# Mutations in a minibinder against a putative pre-16S rRNA nuclease

A tryptophan in a helix, next to a glutamate, was the most distinctive residue of the site examined on this putative pre-16S rRNA nuclease from Oceanospirillales. The site also took in nearby strands, loops and the start of the chain. All structures and binding effects described here were predicted by computer, not measured in a laboratory.

Target sequence, possibly a single domain: MSDLYLAFDYGLTRIGVATGQTLTRTASPLTVLKARNGTPNWEHIGALISEWQPAALVVGLPINMDGSDNPITVRARKFAKRLHGRFHLTAHLVDERLSTQEARGLTARHGTDIEHDGALDTAAACVILNQFLQHAP

Starting minibinder, 73 residues: MSEAERREGRELRARLESARERVARLIRRGVVRPDVDEAVREYIRELDAGDTGRGMLHRVRLLLRDLEELEAQ

Predicted structure:
Amino acid sequence: MSDLYLAFDYGLTRIGVATGQTLTRTASPLTVLKARNGTPNWEHIGALISEWQPAALVVGLPINMDGSDNPITVRARKFAKRLHGRFHLTAHLVDERLSTQEARGLTARHGTDIEHDGALDTAAACVILNQFLQHAP
Amino acid sequence: MSEAERREGRELRARLESARERVARLIRRGVVRPDVDEAVREYIRELDAGDTGRGMLHRVRLLLRDLEELEAQ
């Protein structure tokens, strides 16, 4: 059968979550998690993992366009390490440098008001996961 | 297994069976590979056997949603 993944668009106040599987190579928005200065509710993440039984996790890596890290890049790498350490699942990192424009397009196609429901966060998570699924086995 | 889970399993099984013509169309168009039909058949067998693992119903729901979205394109 196919493998299912959860992908995260990490941020300091909100984390977009998407789900998808290799069978169709299609990502769908799942939810937005709250974070406090970059710290999420780990019990909520654990509940998602228990419910969805992903084969692995995916985290977007917001590198500067010149390939250097910025402070949020460092925090995203740490978030991926904490996911792995807490849940014993691989947390793949996906380079976000070319994905921002696609996220805006996905939001427009879903017809949602960006200001009211976190649609940009889940759309970004979908773009991250779509990029990963193109190369997943 | 709760009655709600059994009812959802029956509903998803029916949706999978109905989706087989959609899958055939998508395969003919080259949108999905033939192994998608194999997956649909396997999910139906698992639901008929009452062999539902954790997360399996989520995978079935996503597959059905994905097939609808792919055909709408």

Initially, binder helix 2 placed V36 and A39 against target L23, and E42 and Y43 against target M1. Along binder helix 3, H58 met the glutamate and tryptophan (target E51 and W52), R59 met target L4 and Q53, L62 met target T19, L63 met target L23, and D66 met target T24 and T26. Each mutant was made from and compared with the current lead, the best design up to that point.

(1) A39I enlarged a helix 2 alanine that rested on L23 in a target loop. The predicted binding call was a loss. The isoleucine touched the same leucine and found no new partner, which suggested that a branched side chain added bulk where alanine already sufficed.

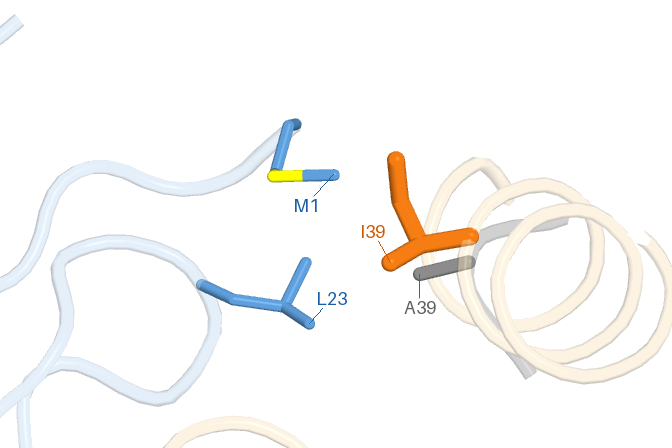
A39I is shown with target M1 and L23, with the old side chain in gray, the new one in orange and target residues in blue. Throughout, dashed lines are the polar contacts of just the one model drawn; only those that persist from model to model count as bonds in the text.

(2) V36M replaced the helix 2 valine that also lay against target L23. Modelled affinity diminished versus the current lead. The methionine kept that contact, and binder Y43 gained a hydrogen bond to target Q21, so the contacts did not explain the loss.

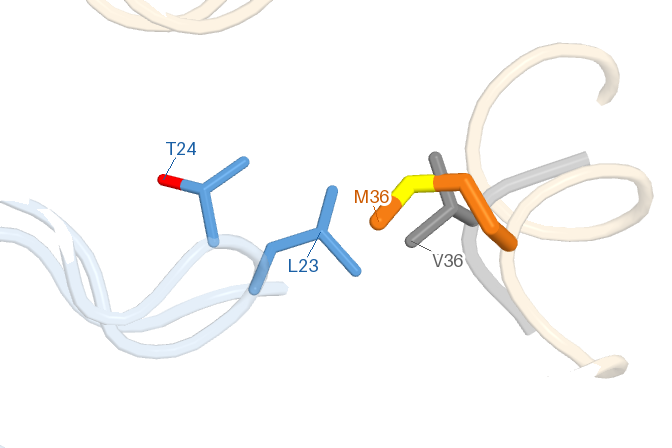
V36M is shown with target L23 and T24.

(3) R65Y put an aromatic ring in place of a helix 3 arginine that grazed target S28 and P29. Following this mutation, the binder was expected to bind less tightly. The tyrosine settled against target S28, but a small polar strand residue may have offered the ring little in return.

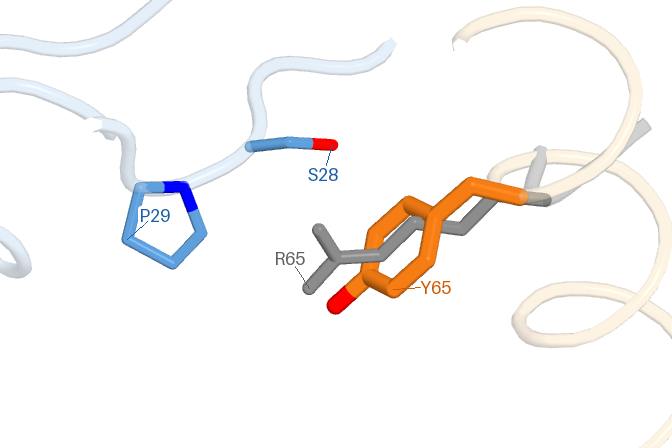
R65Y is shown with target S28 and P29.

(4) H58A shortened a helix 3 histidine that hydrogen-bonded to target E51 and lay against both E51 and W52. The computed binding call was a large gain, and the mutant became the current lead. The alanine touched only target W52. Binder R59 gained contact with target M1 and a hydrogen bond to the target S2 backbone, binder L62 reached target L4, and binder Y43 drew away from target M1. Removing the ring probably let helix 3 seat more closely, outweighing the lost hydrogen bond.

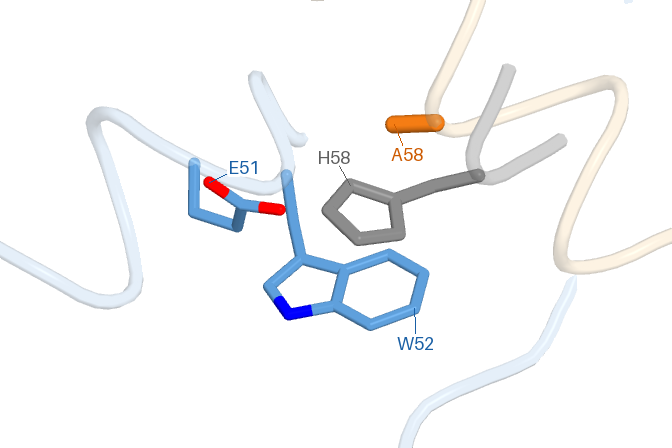
H58A is shown with target E51 and W52.

(5) V36A, A39L, Y43F and R54K were combined. Binder V36 and A39 had rested on target L23, Y43 had skimmed target M1 and S2, and R54 had hydrogen-bonded to target S50 while leaning on E51. Predicted affinity fell sharply. The lysine only brushed target Q53, and binder A36 scarcely reached target L23, although L39 stayed on it and F43 met target M1. Despite some new contacts elsewhere, binder R59 lost target M1 and L62 lost target L4. The missing bonds to target S50 may have contributed, but no mutation was isolated.

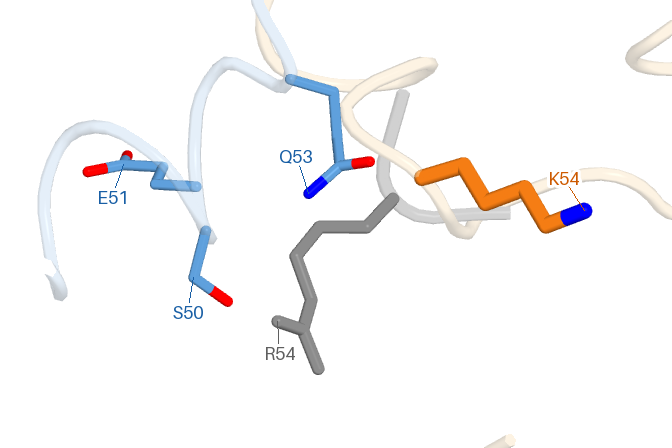
R54K is shown with target S50, E51 and Q53.

(6) V36I, R54Q, R59E and L70E were made together. Binder V36 had touched target L23, R54 had engaged target S50 and E51, and L70 had grazed target T24 and T26. Binder R59 had lain across target M1 and L4 and bonded to the S2 and Q53 backbones. The mutant was expected to bind far less tightly, and no reliable bound arrangement emerged. A glutamate side chain cannot replace arginine as a donor to backbone carbonyls, making R59E one plausible cause.

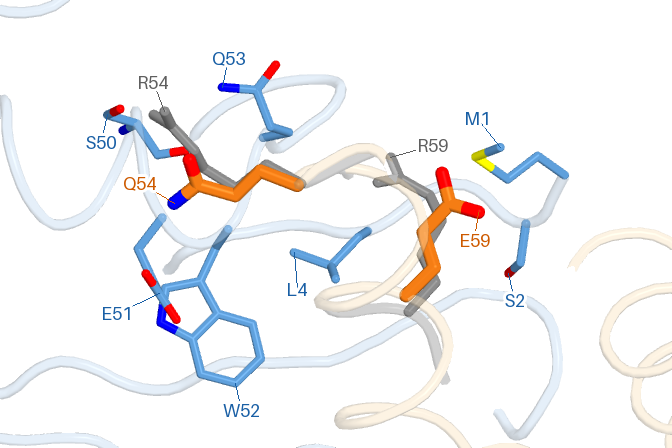
R59E and R54Q are overlaid on the earlier design's pose, near target M1, S2, L4, S50 and Q53.

(7) E46R, A49D, L62K and E69A altered helices 2 and 3. The first two positions had no lasting target contact, whereas L62 had covered target L4, T19, G20 and Q21, and E69 had hydrogen-bonded to target S28. The predicted binding call was a loss. The lysine lay against target T19, Q21 and W52 and bonded to S28 and the T26 backbone, while the other new residues made no stable contact. Partly burying a charge against the target strands may have cost more than these bonds repaid.

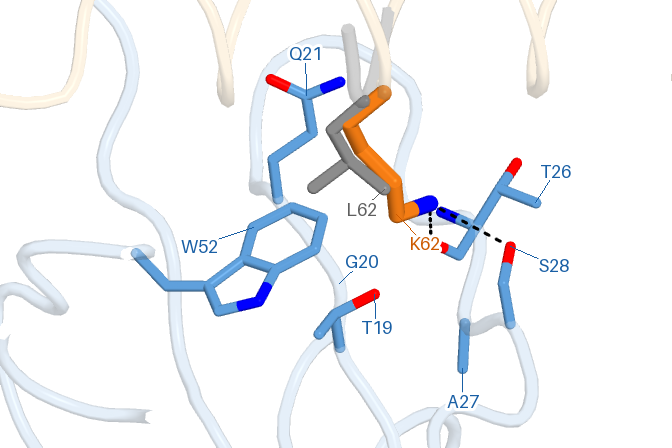
L62K is shown with target T19, Q21, T26, S28 and W52.

(8) G55R and E69T changed a helix 3 glycine that scarcely reached target Q53 and the glutamate bonded to target S28. Computed affinity improved, and both mutations were carried forward. The arginine lay along target Q53, while the threonine only brushed target S28. Added contact at position 55, perhaps with a steadier helix once glycine was gone, was a likely reason, although the mutations were not separated.

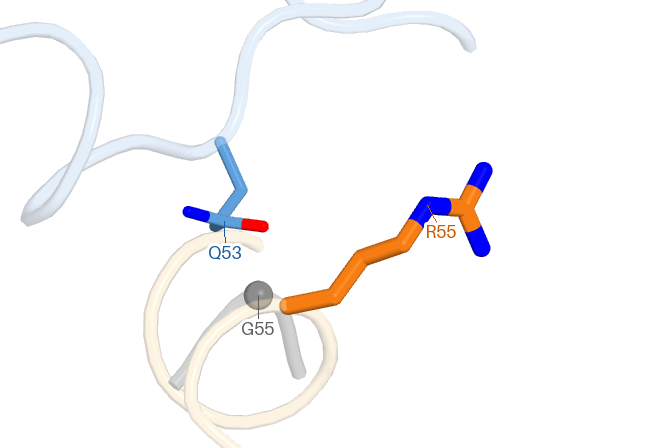
G55R is shown with target Q53.

(9) A39W and R54T replaced the alanine on target L23 and an arginine that now bonded to target S50 and leaned on Q53. The resulting binder was predicted to bind less tightly. The tryptophan spanned target M1 and L23, and the threonine kept target Q53 without the S50 bond. Either bulk at position 39 or shorter reach at position 54 could have been responsible.

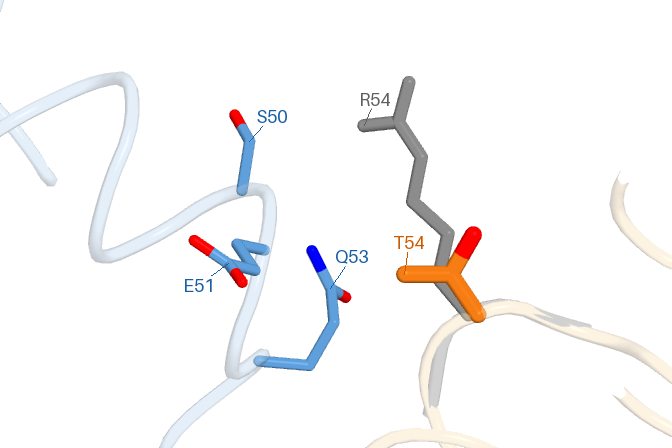
R54T is shown with target S50, E51 and Q53.

(10) R45A and L47F in helix 2 accompanied M56R and R65I in helix 3. Of the old residues, only R65 had a persistent contact, by now a hydrogen bond to target T19. The modelled binding call was a gain, and all four mutations entered the current lead. Binder R56 reached target M1, I65 skimmed target S28 and W52, and A45 and F47 stayed off the interface. Binder R61 also gained contact with target W52, as did L62 with target T19, and the R59 backbone bonded to target Q21. Helix 3 may have seated better, but no single mutation could be credited.

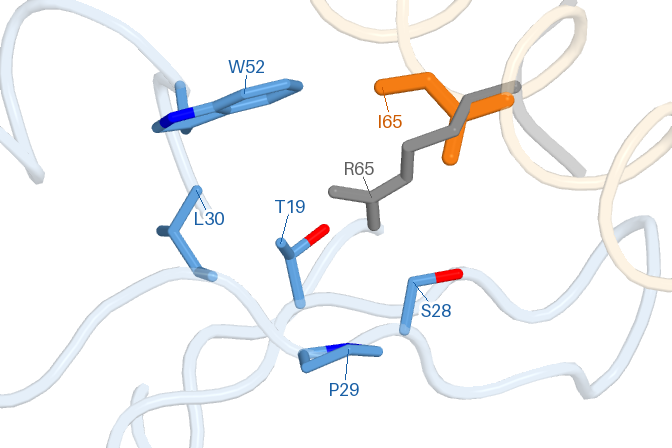
R65I is shown with target T19, S28 and W52.

(11) R55N, R56G, A58M and R61I all fell in helix 3. The old residues had touched target Q53, M1, W52 and W52, respectively, with R61 also bonding to the target E51 backbone. Predicted affinity diminished greatly. Binder N55 kept target Q53 and M58 extended over target E51 and W52, but G56 and I61 made no lasting contact. Binder R54, R59 and L62 also lost interactions. Crowding at position 58 and a helix-weakening glycine were both possible causes.

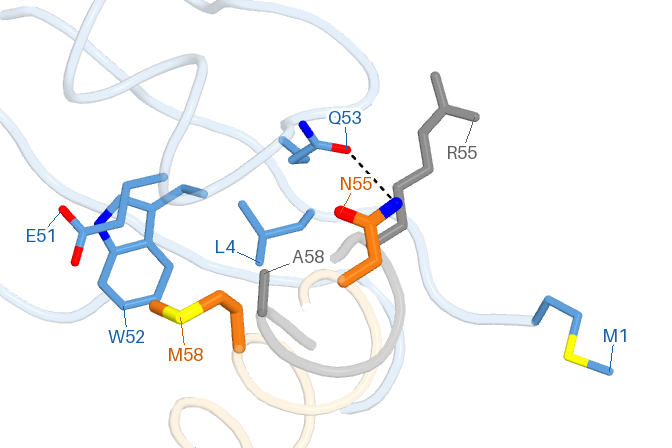
A58M and R55N are shown with target E51, W52 and Q53.

(12) A39I, R54H, R55Y and R59V replaced the alanine on target L23, the two arginines flanking target Q53, and the arginine bridging the target S2 and Q53 backbones. This binder was expected to bind much less tightly. Binder I39 stayed on target L23, H54 bonded to the target S50 backbone, and Y55 to that of target S2. The valine kept only its backbone bond to target Q21, suggesting that the new bonds could not make up for the long R59 side chain, though A39I had also been unfavorable alone.

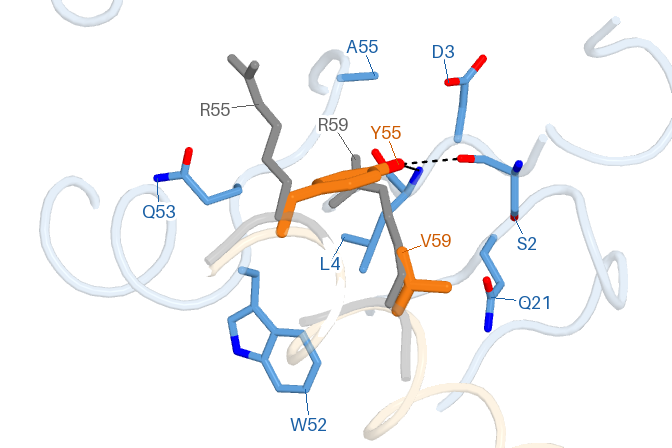
R59V and R55Y are shown with target S2, L4, Q21 and Q53.

(13) R56N shortened the helix 3 arginine lying on target M1. The computed binding call was essentially no change, and the current lead kept R56. The asparagine only grazed target M1, binder R59 lost its contact there, and binder T69 met target T26. Contact with the target's first residue therefore appeared dispensable.

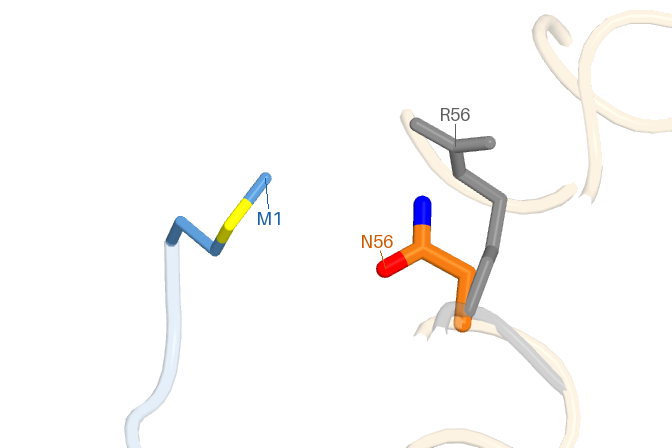
R56N is shown with target M1.

(14) A58H restored histidine where alanine sat against target W52. Modelled affinity dropped steeply versus the current lead. The histidine again bonded to target E51 and touched W52, but binder R54 lost its bond to target S50, R56 left target M1, and R61 no longer rested on target W52. This reversal of mutant 4 supported the inference that the ring held neighboring residues away from the target.

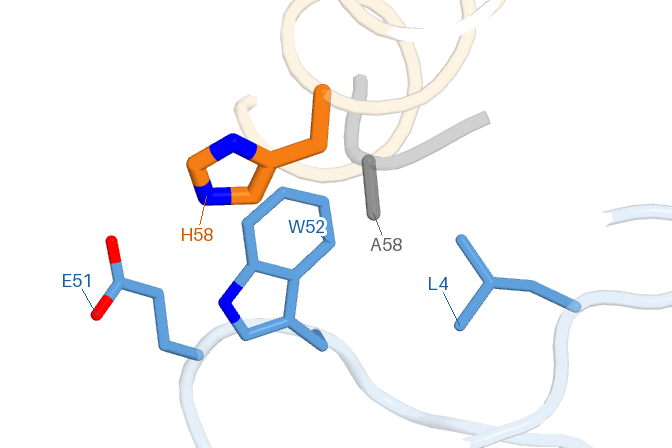
A58H is shown with target L4, E51 and W52.

(15) R61Q neutralized a helix 3 arginine that bonded to the target E51 backbone and rested on W52. The mutant was predicted to bind about as tightly as the current lead and was not adopted. The glutamine kept target W52 without the bond. Binder R54 and R59 lost bonds to target S50 and Q21, while R54 gained contact with target E51, and T69 and L70 with target T26. A charge at position 61 thus seemed unnecessary.

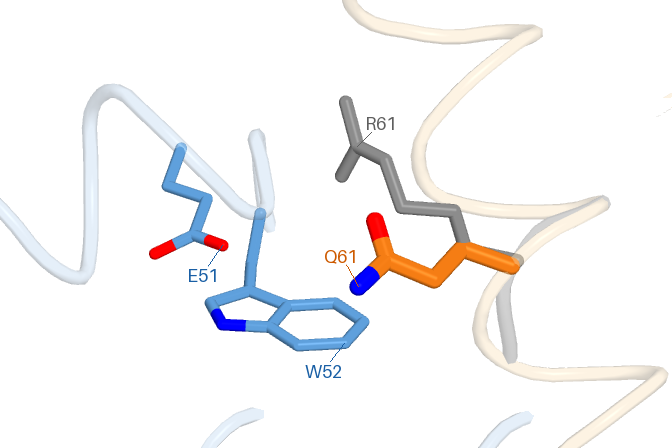
R61Q is shown with target E51 and W52.

(16) V36F, R56F, A58W and L70S changed residues that had touched target L23, M1, W52 and, faintly, T26, respectively. The predicted binding call was a large loss. The binder could not be placed on the target with confidence, leaving no new contacts to interpret. Tryptophan at position 58 fitted the crowding explanation, but the other mutations could also have contributed.

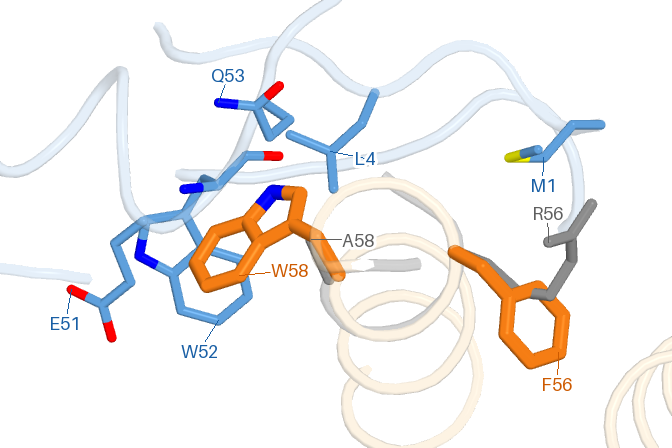
A58W and R56F are overlaid on the earlier design's pose, near target M1, E51 and W52.

(17) R33H and A58L replaced a loop arginine with no lasting target contact and the alanine on target W52. Computed affinity was greatly diminished. The histidine remained off the interface, while the leucine spread across target E51, W52 and Q53. Binder R61 gained a salt bridge to target E51, but R54, R55 and R56 lost interactions with target S50, Q53 and M1. Even a nonpolar side chain at position 58 apparently displaced its neighbors when enlarged.

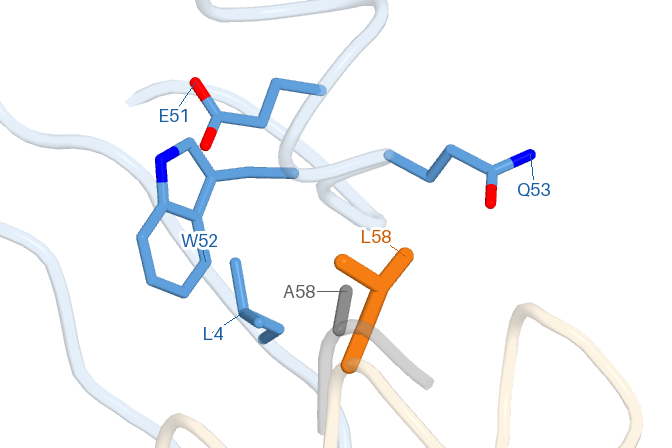
A58L is shown with target E51, W52 and Q53.

(18) L62F and I65R changed the leucine covering target L4, T19, G20 and Q21 and the isoleucine skimming target S28 and W52. Following these mutations, the binder was expected to bind far less tightly, and its position on the target was uncertain. Because earlier leads had carried R65, the likelier cause was a rigid ring fitting poorly against the target strands.

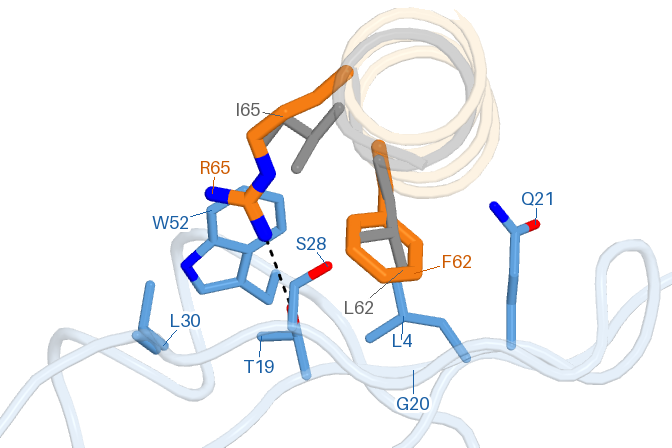
L62F and I65R are overlaid on the earlier design's pose, near target L4, T19, G20, Q21, S28 and W52.

(19) R59F and L70H replaced the arginine bonded to the target S2 and Q53 backbones and a leucine that brushed target T26. The modelled binding call was a large loss. The phenylalanine lay on target S2, D3 and L4 but kept only the backbone bond to target Q21. Binder H70 bonded to target T26, R55 formed a salt bridge with target D3, and D66 traded its bond to target Q21 for one to S28. These additions probably could not replace the hydrogen bonds of the arginine side chain.

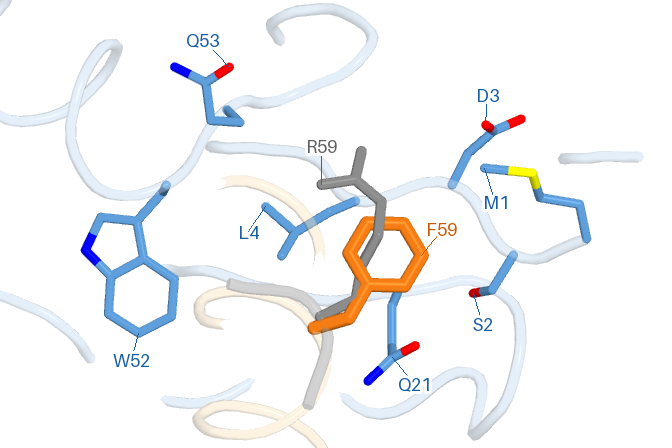
R59F is shown with target S2, D3, L4, Q21 and Q53.

The best design overall was mutant 10, which carried R45A, L47F, G55R, M56R, H58A, R65I and E69T. It was predicted to bind far better than the starting design, and its interface was modelled with confidence.

Final sequence: MSEAERREGRELRARLESARERVARLIRRGVVRPDVDEAVREYIAEFDAGDTGRRRLARVRLLLIDLETLEAQ

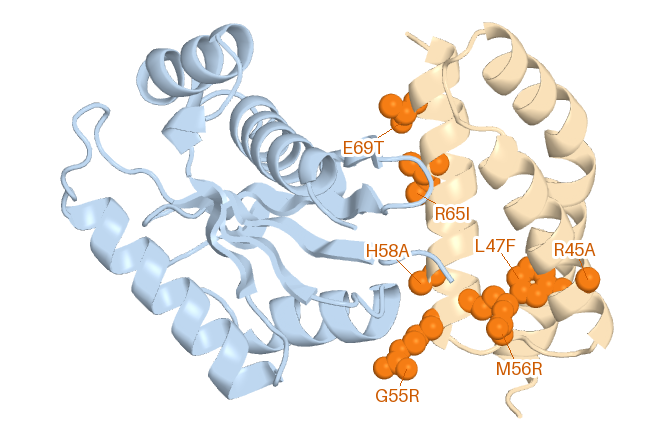
The whole final complex is shown with the target in pale blue, the binder in pale orange and the side chains that differ from the start as orange spheres.

Taken together, the predictions favored a binder whose helix 3 could lie close to target W52 and the adjoining strands. The clearest preference was for alanine at binder position 58, where histidine alone was strongly unfavorable and methionine, leucine and tryptophan each appeared in much poorer mutants. On the less direct evidence of combined mutations, the predictions favored arginine at 59, to cross target L4 and bond to the S2 and Q53 backbones, and leucine at 62, to cover target L4 and T19 through Q21. Long arginine side chains at binder 54 and 55 appeared to suit target S50 and Q53.

Around target L23, the favored binder kept compact nonpolar V36 and A39. Binder L63 on that leucine and D66, bonded to target Q21 and T24, completed the interface but were never varied. Binder positions 56 and 61 tolerated neutral amides. The predictions argued against added bulk at 36, 39 or 58, a charged or aromatic residue at 62, and an acidic or hydrophobic replacement at 59, even where the mutant made new contacts.